The binder covers a mostly helical surface, with a few adjoining loops, on a Rap1a/Tai family immunity protein from Bradyrhizobium. Aromatic, aliphatic and charged side chains all lie in this patch. Nothing here was measured: every structure and effect is a computational prediction.

Target sequence: MLAHWGPAHAWNSASNLSGYCSTLIEELDKGVAPLSYRSVVCVTYFQGVGDALTKQAGANPASRCMADRYLNLDDLRHPRIFQEYLAKHPGRLDDVASDVIRDALEEACRQ

Starting antibody Fv: VH: QVQLQESGPGLVKPSETLSLTCTVSGYTMSHGIFENWIRQPFGKGLEWMGYIVYGDLVIFNPSLKNRVTISRDTSKNQFSLKLSSVTAADTAVYYCARNEPPIGMDYWGQGTTVTVSS VL: DIQMTQSPSSLSASVGDRVTITCRASQDIINDLNWYQQKPGKAPKLLIYYASSLYSGVPSRFSGSGSGTDYTFTISSLQPEDIATYFCQQTYSDPLTFGGGTKLEIK

The predicted pose of the binder on its target:
Amino acid sequence: MLAHWGPAHAWNSASNLSGYCSTLIEELDKGVAPLSYRSVVCVTYFQGVGDALTKQAGANPASRCMADRYLNLDDLRHPRIFQEYLAKHPGRLDDVASDVIRDALEEACRQ
Amino acid sequence: QVQLQESGPGLVKPSETLSLTCTVSGYTMSHGIFENWIRQPFGKGLEWMGYIVYGDLVIFNPSLKNRVTISRDTSKNQFSLKLSSVTAADTAVYYCARNEPPIGMDYWGQGTTVTVSS
Amino acid sequence: DIQMTQSPSSLSASVGDRVTITCRASQDIINDLNWYQQKPGKAPKLLIYYASSLYSGVPSRFSGSGSGTDYTFTISSLQPEDIATYFCQQTYSDPLTFGGGTKLEIK
Repeated sequence: MLAHWGPAHAWNSASNLSGYCSTLIEELDKGVAPLSYRSVVCVTYFQGVGDALTKQAGANPASRCMADRYLNLDDLRHPRIFQEYLAKHPGRLDDVASDVIRDALEEACRQ
Repeated sequence: QVQLQESGPGLVKPSETLSLTCTVSGYTMSHGIFENWIRQPFGKGLEWMGYIVYGDLVIFNPSLKNRVTISRDTSKNQFSLKLSSVTAADTAVYYCARNEPPIGMDYWGQGTTVTVSS
Repeated sequence: DIQMTQSPSSLSASVGDRVTITCRASQDIINDLNWYQQKPGKAPKLLIYYASSLYSGVPSRFSGSGSGTDYTFTISSLQPEDIATYFCQQTYSDPLTFGGGTKLEIK
């Protein structure tokens, strides 16, 4: 957890983030502009995870693969990879979203 | 501890540009944090004016008809509001606030009164 | 734009009373709803986020409930320090919009 962020609820659950990212995917598929608040939440959350993974890159082969997948922040495949992972792992819905994203990208990276 | 503080002129002439700065401390401007401007005419409700997110994505209230500019200077820990072509209707208390979704706006400045008068 | 219709606009209650304030959204906002307290001359303070989550440090007498378009804010036992105006806010869609407010007074 990021201890310097506000109160104890500084993280999103995978379920909450999945909801935000569903809105993003729908808006992109329909060509909606400007993006809604919920869509911006999804985008900026993935940018934050990508920055954290980039700082860890080079220490661990799994971290390097994930960082390489995240270096292009304009690539909106990452929210879709996350949604597909959750569909296969419904028991992860209450988990911390950043942990689930890491695992989803690790799985995609091995394929 | 997180703190936000508004600064800027309290009196602005009609047709001029209102310019305010919010100075922040106690957190790092980063992804996932939304920095907002909200205003409140005396005795009335709150109106969200817009936000900036890290990476300088800005969204404005369309009721303000593109009169709003929001910008950020991370080296000074500041984000700013400009409202062009002001009228007496723009007289209000102006607040800066931040949130990290799904949490609402949990930190606000104390507010600064701006009066638009000849 | 999502309109937030807040009621009542004002109310008067006694210490110890249960107080209920409602917000109705013009469309489903899927629990993207916050409640704020604003005392005279002060900035708003966050009490409840995501419809029902109590913000850290907020007394447990405050609660939120509801779903879809209909949301409720409750003070289980009114205290003298709860004199304030209360606002709901939706964060489902831009522009982010607030309810008109409920001015709460103590008899």

H: and L: mark the binder's heavy and light chains, and target residues have no prefix. Numbering runs sequentially along each chain. Each round modifies the best design so far and is compared with it.

Q: What happens with H:Gly32→Leu in CDR-H1 and L:Asp94→His in CDR-L3?

A: Predicted affinity increases, and both substitutions are kept. H:Leu32 trades glycine's backbone hydrogen bond with Thr44 for nonpolar contact with Tyr45. L:His94 still touches Tyr37, adds Ser36, and hydrogen-bonds to the backbone of Leu35 instead of Tyr37. The pose shifts, with H:Tyr54 replacing H:His31 against Gln47 and Asp51, so the gain may be spread widely.

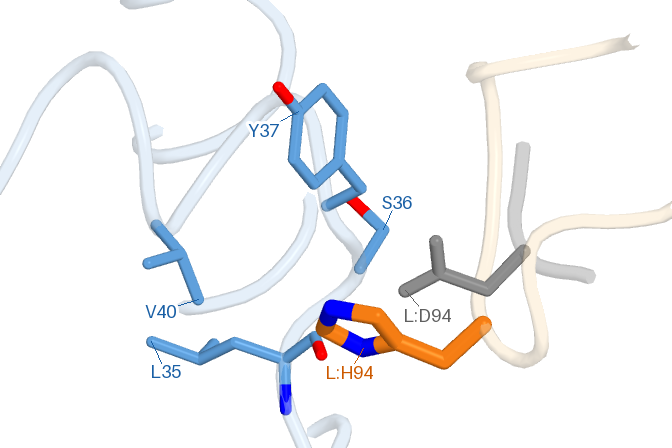
L:Asp94→His near Leu35, Ser36 and Tyr37, with the old side chain gray, the new one orange and the target blue. Here and below, any dashes link polar atoms that lie close in one sampled model; the discussion ignores those that don't recur across predictions.

Q: How about H:Leu32→Tyr with L:Asp32→Trp in CDR-L1?

A: The design ranks far lower. H:Tyr32 meets Tyr45 as leucine did. L:Trp32 lies against Tyr20, Tyr37 and Arg38 but cannot form aspartate's salt bridge with Arg38, a plausible cost.

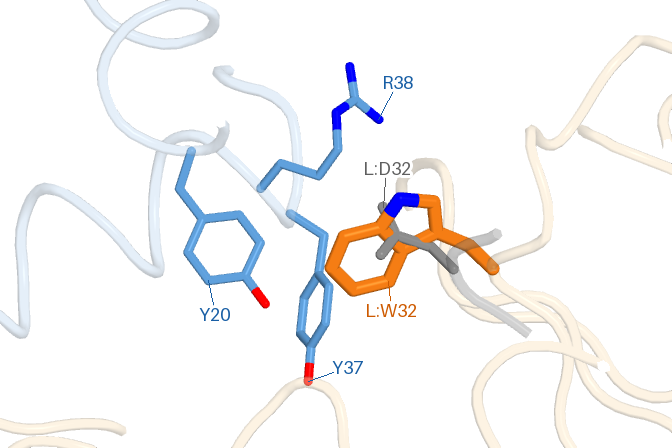
L:Asp32→Trp beside Tyr20, Tyr37 and Arg38.

Q: What do H:Asn99→Val and H:Pro102→Asn do in CDR-H3?

A: They are predicted to weaken binding. Valine cannot make H:Asn99's hydrogen bond to Tyr37 and only grazes it. H:Asn102 retains contact with Trp11 and Tyr20 and gains a hydrogen bond to the latter, though losing proline may loosen the loop.

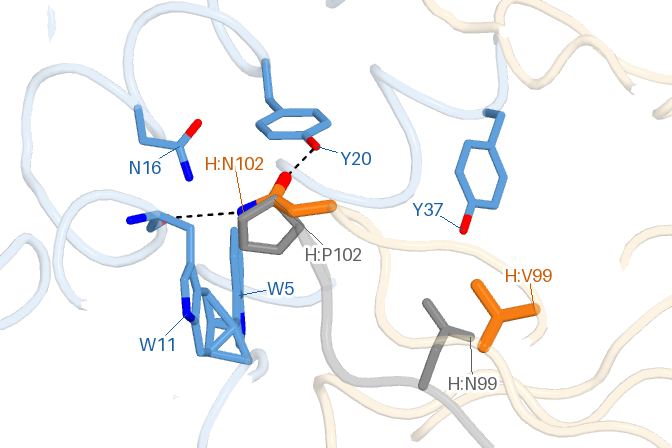
H:Pro102→Asn and H:Asn99→Val with Trp11, Tyr20 and Tyr37.

Q: What follows from H:Pro101→Leu in CDR-H3 and L:Tyr92→Leu in CDR-L3?

A: The predicted effect is negative. H:Leu101 adds Tyr37 to proline's contact with Val41, and L:Leu92 still meets Arg38. However, the pose moves, parting H:Leu32 from Tyr45 and H:Ile103 from Trp11. Either original ring may help seat the binder.

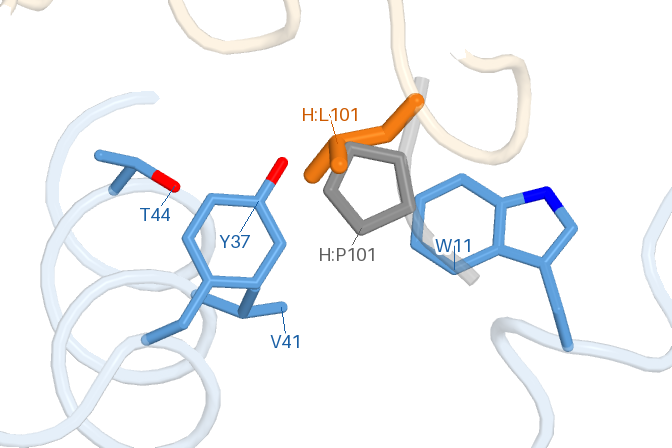
H:Pro101→Leu near Tyr37 and Val41.

Q: And L:Tyr92→Ala together with L:His94→Asn?

A: Predicted affinity decreases sharply. Alanine only brushes Arg38, where tyrosine offered a broad face suited to the long, flat-tipped side chain. L:Asn94 preserves the bond to Leu35 but loses Ser36. Elsewhere, H:Tyr54's hydrogen bond to Asp51 disappears.

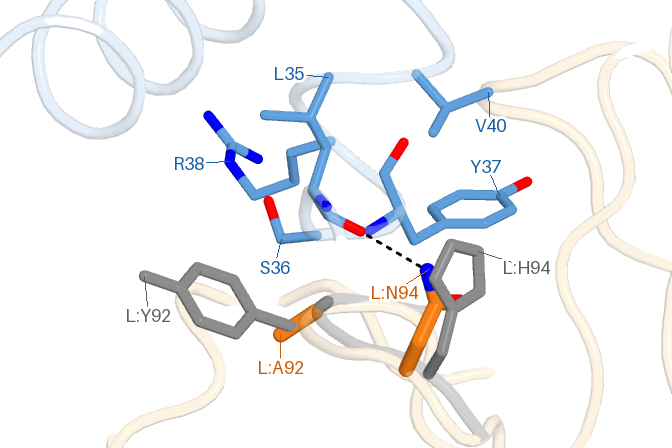
L:His94→Asn and L:Tyr92→Ala along Leu35, Ser36, Tyr37 and Arg38.

Q: How does H:Tyr54→Ile in CDR-H2 fare with L:Tyr92→Gly?

A: It ranks lower. Isoleucine gives up tyrosine's contact and hydrogen bond with Asp51 and scarcely reaches Gln47, while glycine leaves Arg38 largely uncovered. Either loss could be responsible.

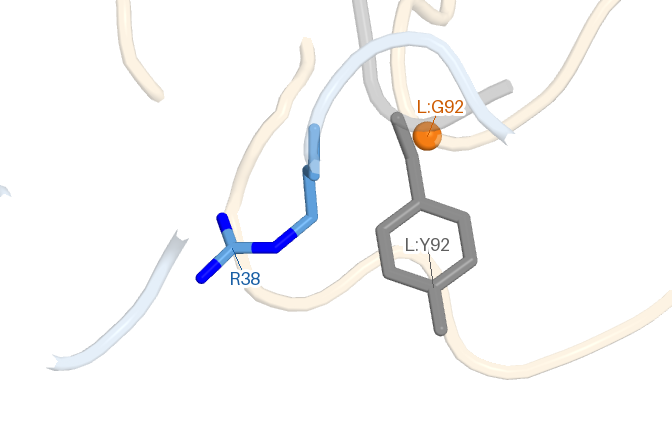
L:Tyr92→Gly opposite Arg38.

Q: What if L:Asp32→Trp is paired with L:Tyr50→Asp in CDR-L2?

A: The pair is predicted to impair binding. L:Tyr50 only skimmed Asn16, and aspartate finds no lasting partner. L:Trp32 again exchanges the salt bridge for wider aromatic contact, suggesting that charge matters more than bulk beside Arg38.

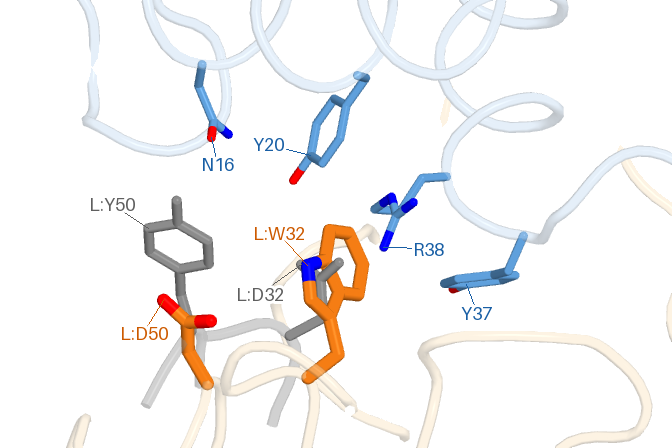
L:Asp32→Trp and L:Tyr50→Asp with Asn16, Tyr20, Tyr37 and Arg38.

Q: What comes of H:Tyr51→Asn in CDR-H2 and H:Ile103→Val in CDR-H3?

A: Predicted affinity decreases. H:Val103 still touches Trp11, but H:Asn51 loses the contact with Tyr37. Removing an aromatic neighbor from that ring seems the likelier cause.

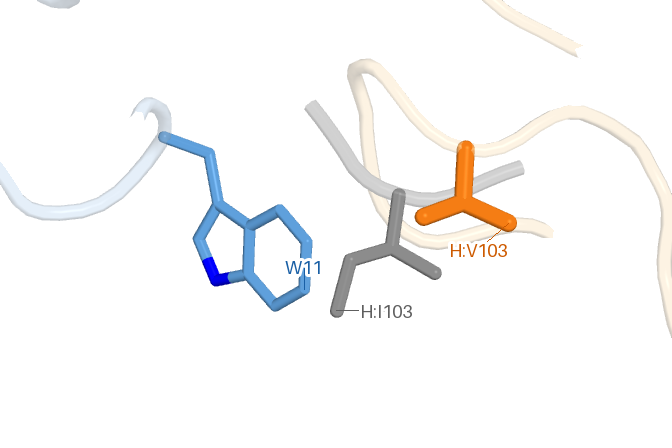
H:Ile103→Val next to Trp11.

Q: What about H:His31→Phe in CDR-H1 with L:His94→Asn?

A: The ranking is about the same, and neither is kept. H:Phe31 extends histidine's contact with Gly48 to Val49, while L:Asn94 again holds Leu35 and loses Ser36. The effects may cancel, or both may be small.

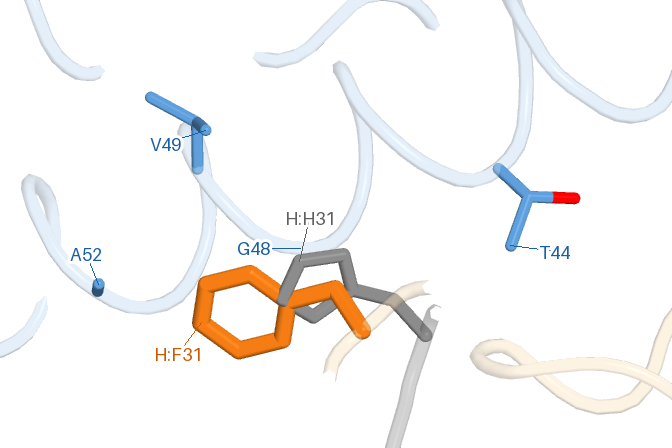
H:His31→Phe near Gly48 and Val49, with the old binder laid onto the new pose.

Q: How do H:Tyr54→Gln and H:Asn99→Tyr turn out?

A: The predicted effect is strongly negative. The original residues hydrogen-bonded to Asp51 and Tyr37, respectively. The variant cannot be placed reliably on the target, so there are no new contacts to explain the drop.

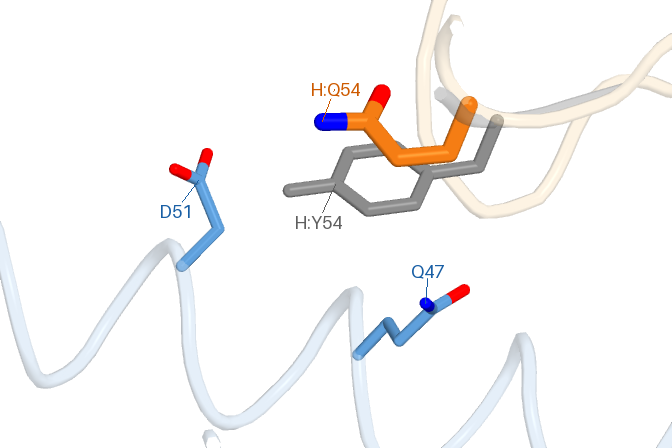
The site of H:Tyr54→Gln, with Gln47 and Asp51.

Q: And H:Phe34→Tyr in CDR-H1 with H:Tyr54→Trp?

A: Predicted affinity is essentially unchanged, so the best design so far stands. H:Tyr34 stays against Tyr37 and Val40, swaps Val41 for Thr44, and hydrogen-bonds to Thr44 and the Val40 backbone. H:Trp54 covers Gln47 and Asp51 without tyrosine's hydrogen bond. A large ring may suffice there, or the new bonds may compensate.

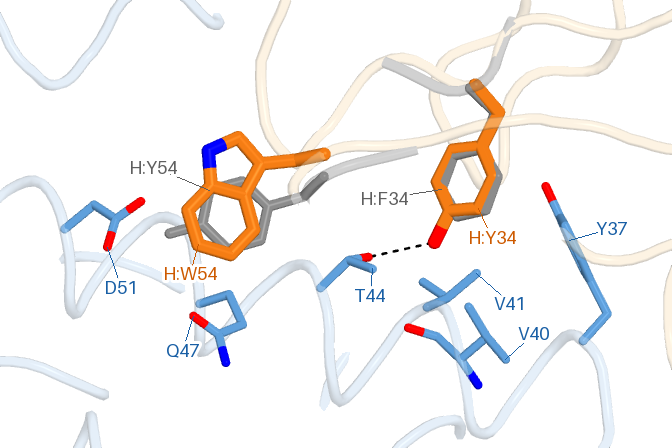
H:Phe34→Tyr and H:Tyr54→Trp with Tyr37, Val40, Thr44, Gln47 and Asp51.

Q: What results from L:Ser53→Lys in CDR-L2 plus L:His94→Asn?

A: The design ranks lower. Lysine reaches Trp11, whereas serine had no stable contact, and L:Asn94 once more loses Ser36. That loss also occurred in a neutral round, so it is an incomplete explanation.

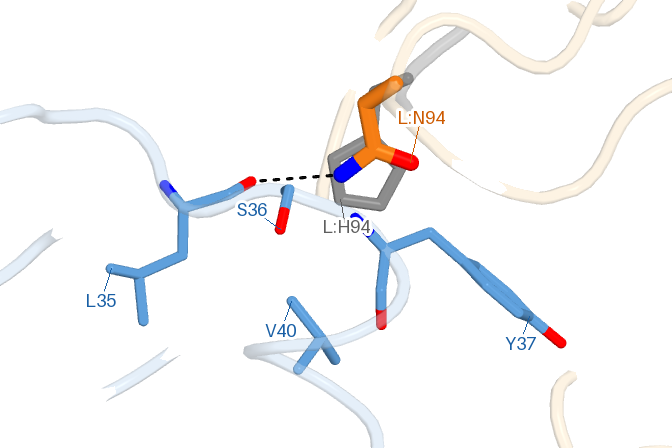
L:His94→Asn beside Leu35, Ser36 and Tyr37.

Q: What is the effect of H:Val53→Met in CDR-H2 and H:Pro102→Leu?

A: They are predicted to weaken binding. Methionine touches Val40 where valine touched Thr44, and H:Leu102 adds Val41 to Trp11 and Tyr20. The contacts show no clear defect, though proline's rigidity may again be missed.

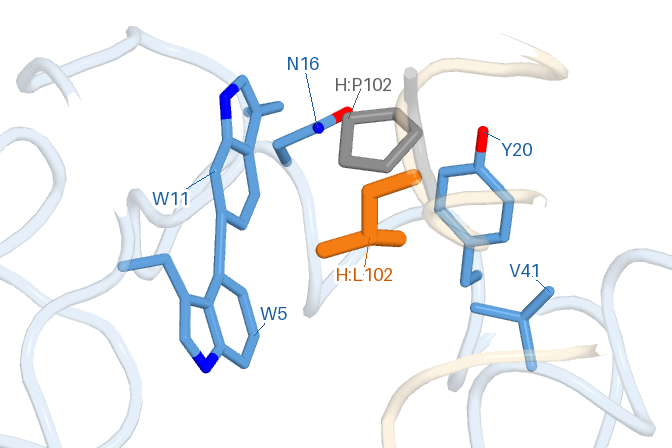
H:Pro102→Leu among Trp11, Tyr20 and Val41.

Q: How does CDR-H3 respond to H:Glu100→Met and H:Pro101→Val?

A: Predicted affinity falls. Methionine settles against Trp5, which glutamate hardly reached, and valine retains Val41. As with H:Leu101, H:Ile103 loses Trp11, hinting that this proline shapes the loop.

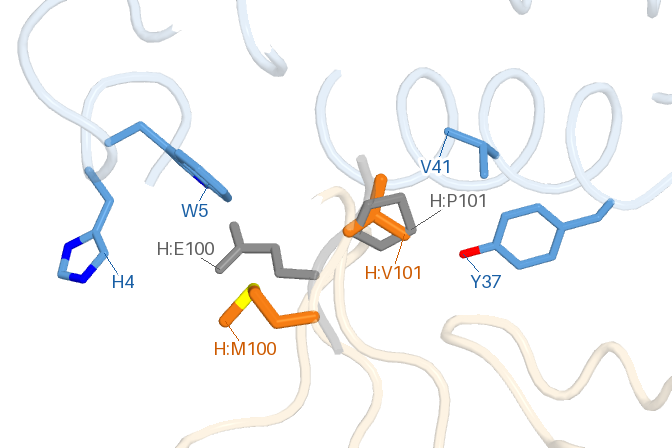
H:Pro101→Val and H:Glu100→Met near Trp5 and Val41.

Q: What happens with H:Gly55→Arg and H:Ile59→Val in CDR-H2?

A: This pair is predicted to improve binding and is carried forward. Neither position had a lasting target contact, and H:Val59 still has none. H:Arg55 lies along Gln47 and forms a salt bridge with Asp51. That charge pairing is the probable source of the gain, although it is not tested alone.

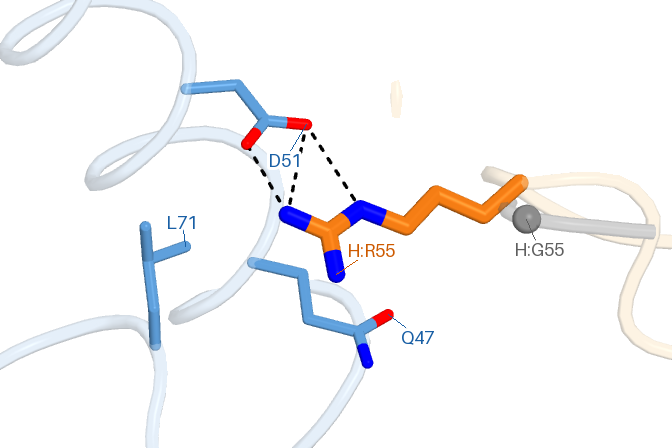
H:Gly55→Arg with Gln47 and Asp51.

Q: What about H:His31→Phe with L:Thr91→Asp in CDR-L3?

A: The design ranks higher, and both are kept. Histidine by now touches Trp5, Tyr45 and Gly48, and phenylalanine retains the latter two. A nonpolar ring may suit the flat spot that Gly48 leaves on the helix. L:Asp91 meets Tyr37 as threonine did. The contacts do not explain the gain, and H:Phe31 was earlier part of a neutral pair, so credit remains uncertain.

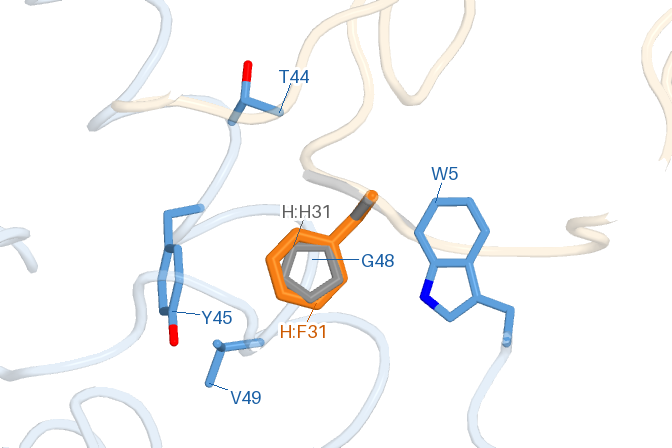
H:His31→Phe near Trp5, Tyr45 and Gly48.

This last design is the best overall, carrying H:Phe31, H:Leu32, H:Arg55, H:Val59, L:Asp91 and L:His94. It ranks far higher than the start, and its interface is predicted with moderate confidence.

Final sequences: VH: QVQLQESGPGLVKPSETLSLTCTVSGYTMSFLIFENWIRQPFGKGLEWMGYIVYRDLVVFNPSLKNRVTISRDTSKNQFSLKLSSVTAADTAVYYCARNEPPIGMDYWGQGTTVTVSS VL: DIQMTQSPSSLSASVGDRVTITCRASQDIINDLNWYQQKPGKAPKLLIYYASSLYSGVPSRFSGSGSGTDYTFTISSLQPEDIATYFCQQDYSHPLTFGGGTKLEIK

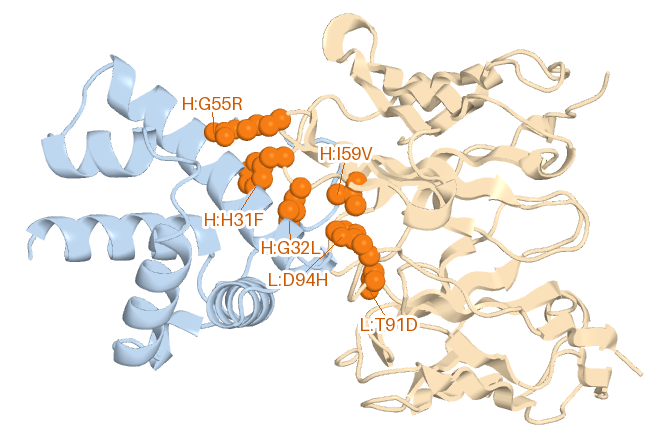
The final complex, with the target pale blue, the binder pale orange and side chains that differ from the start as orange spheres.

What the predictions favor, bearing in mind that substitutions always came in pairs, is a well-enclosed Tyr37 with complementary charges on either side. H:Phe34, H:Tyr51, L:Asp91, L:His94 and L:Leu96 surround that ring, and the small polar H:Asn99 hydrogen-bonds to it. Arg38 prefers an acid at L:Asp32 and an aromatic face at L:Tyr92. Gln47 and Asp51 suit a large ring at H:Tyr54 and a long positive side chain at H:Arg55, which also bridges to Asp74 in the final model. Nonpolar H:Phe31 and H:Leu32 cover Thr44, Tyr45 and Gly48, while H:Pro101 meets Val41, and H:Pro102 and H:Ile103 meet Trp11.

The predictions argue against replacing those prolines or H:Asn99, shrinking the tyrosines at H:51, H:54 and L:92, or trading the Arg38 salt bridge for bulk. Extra contacts alone often fail to raise predicted affinity on this surface.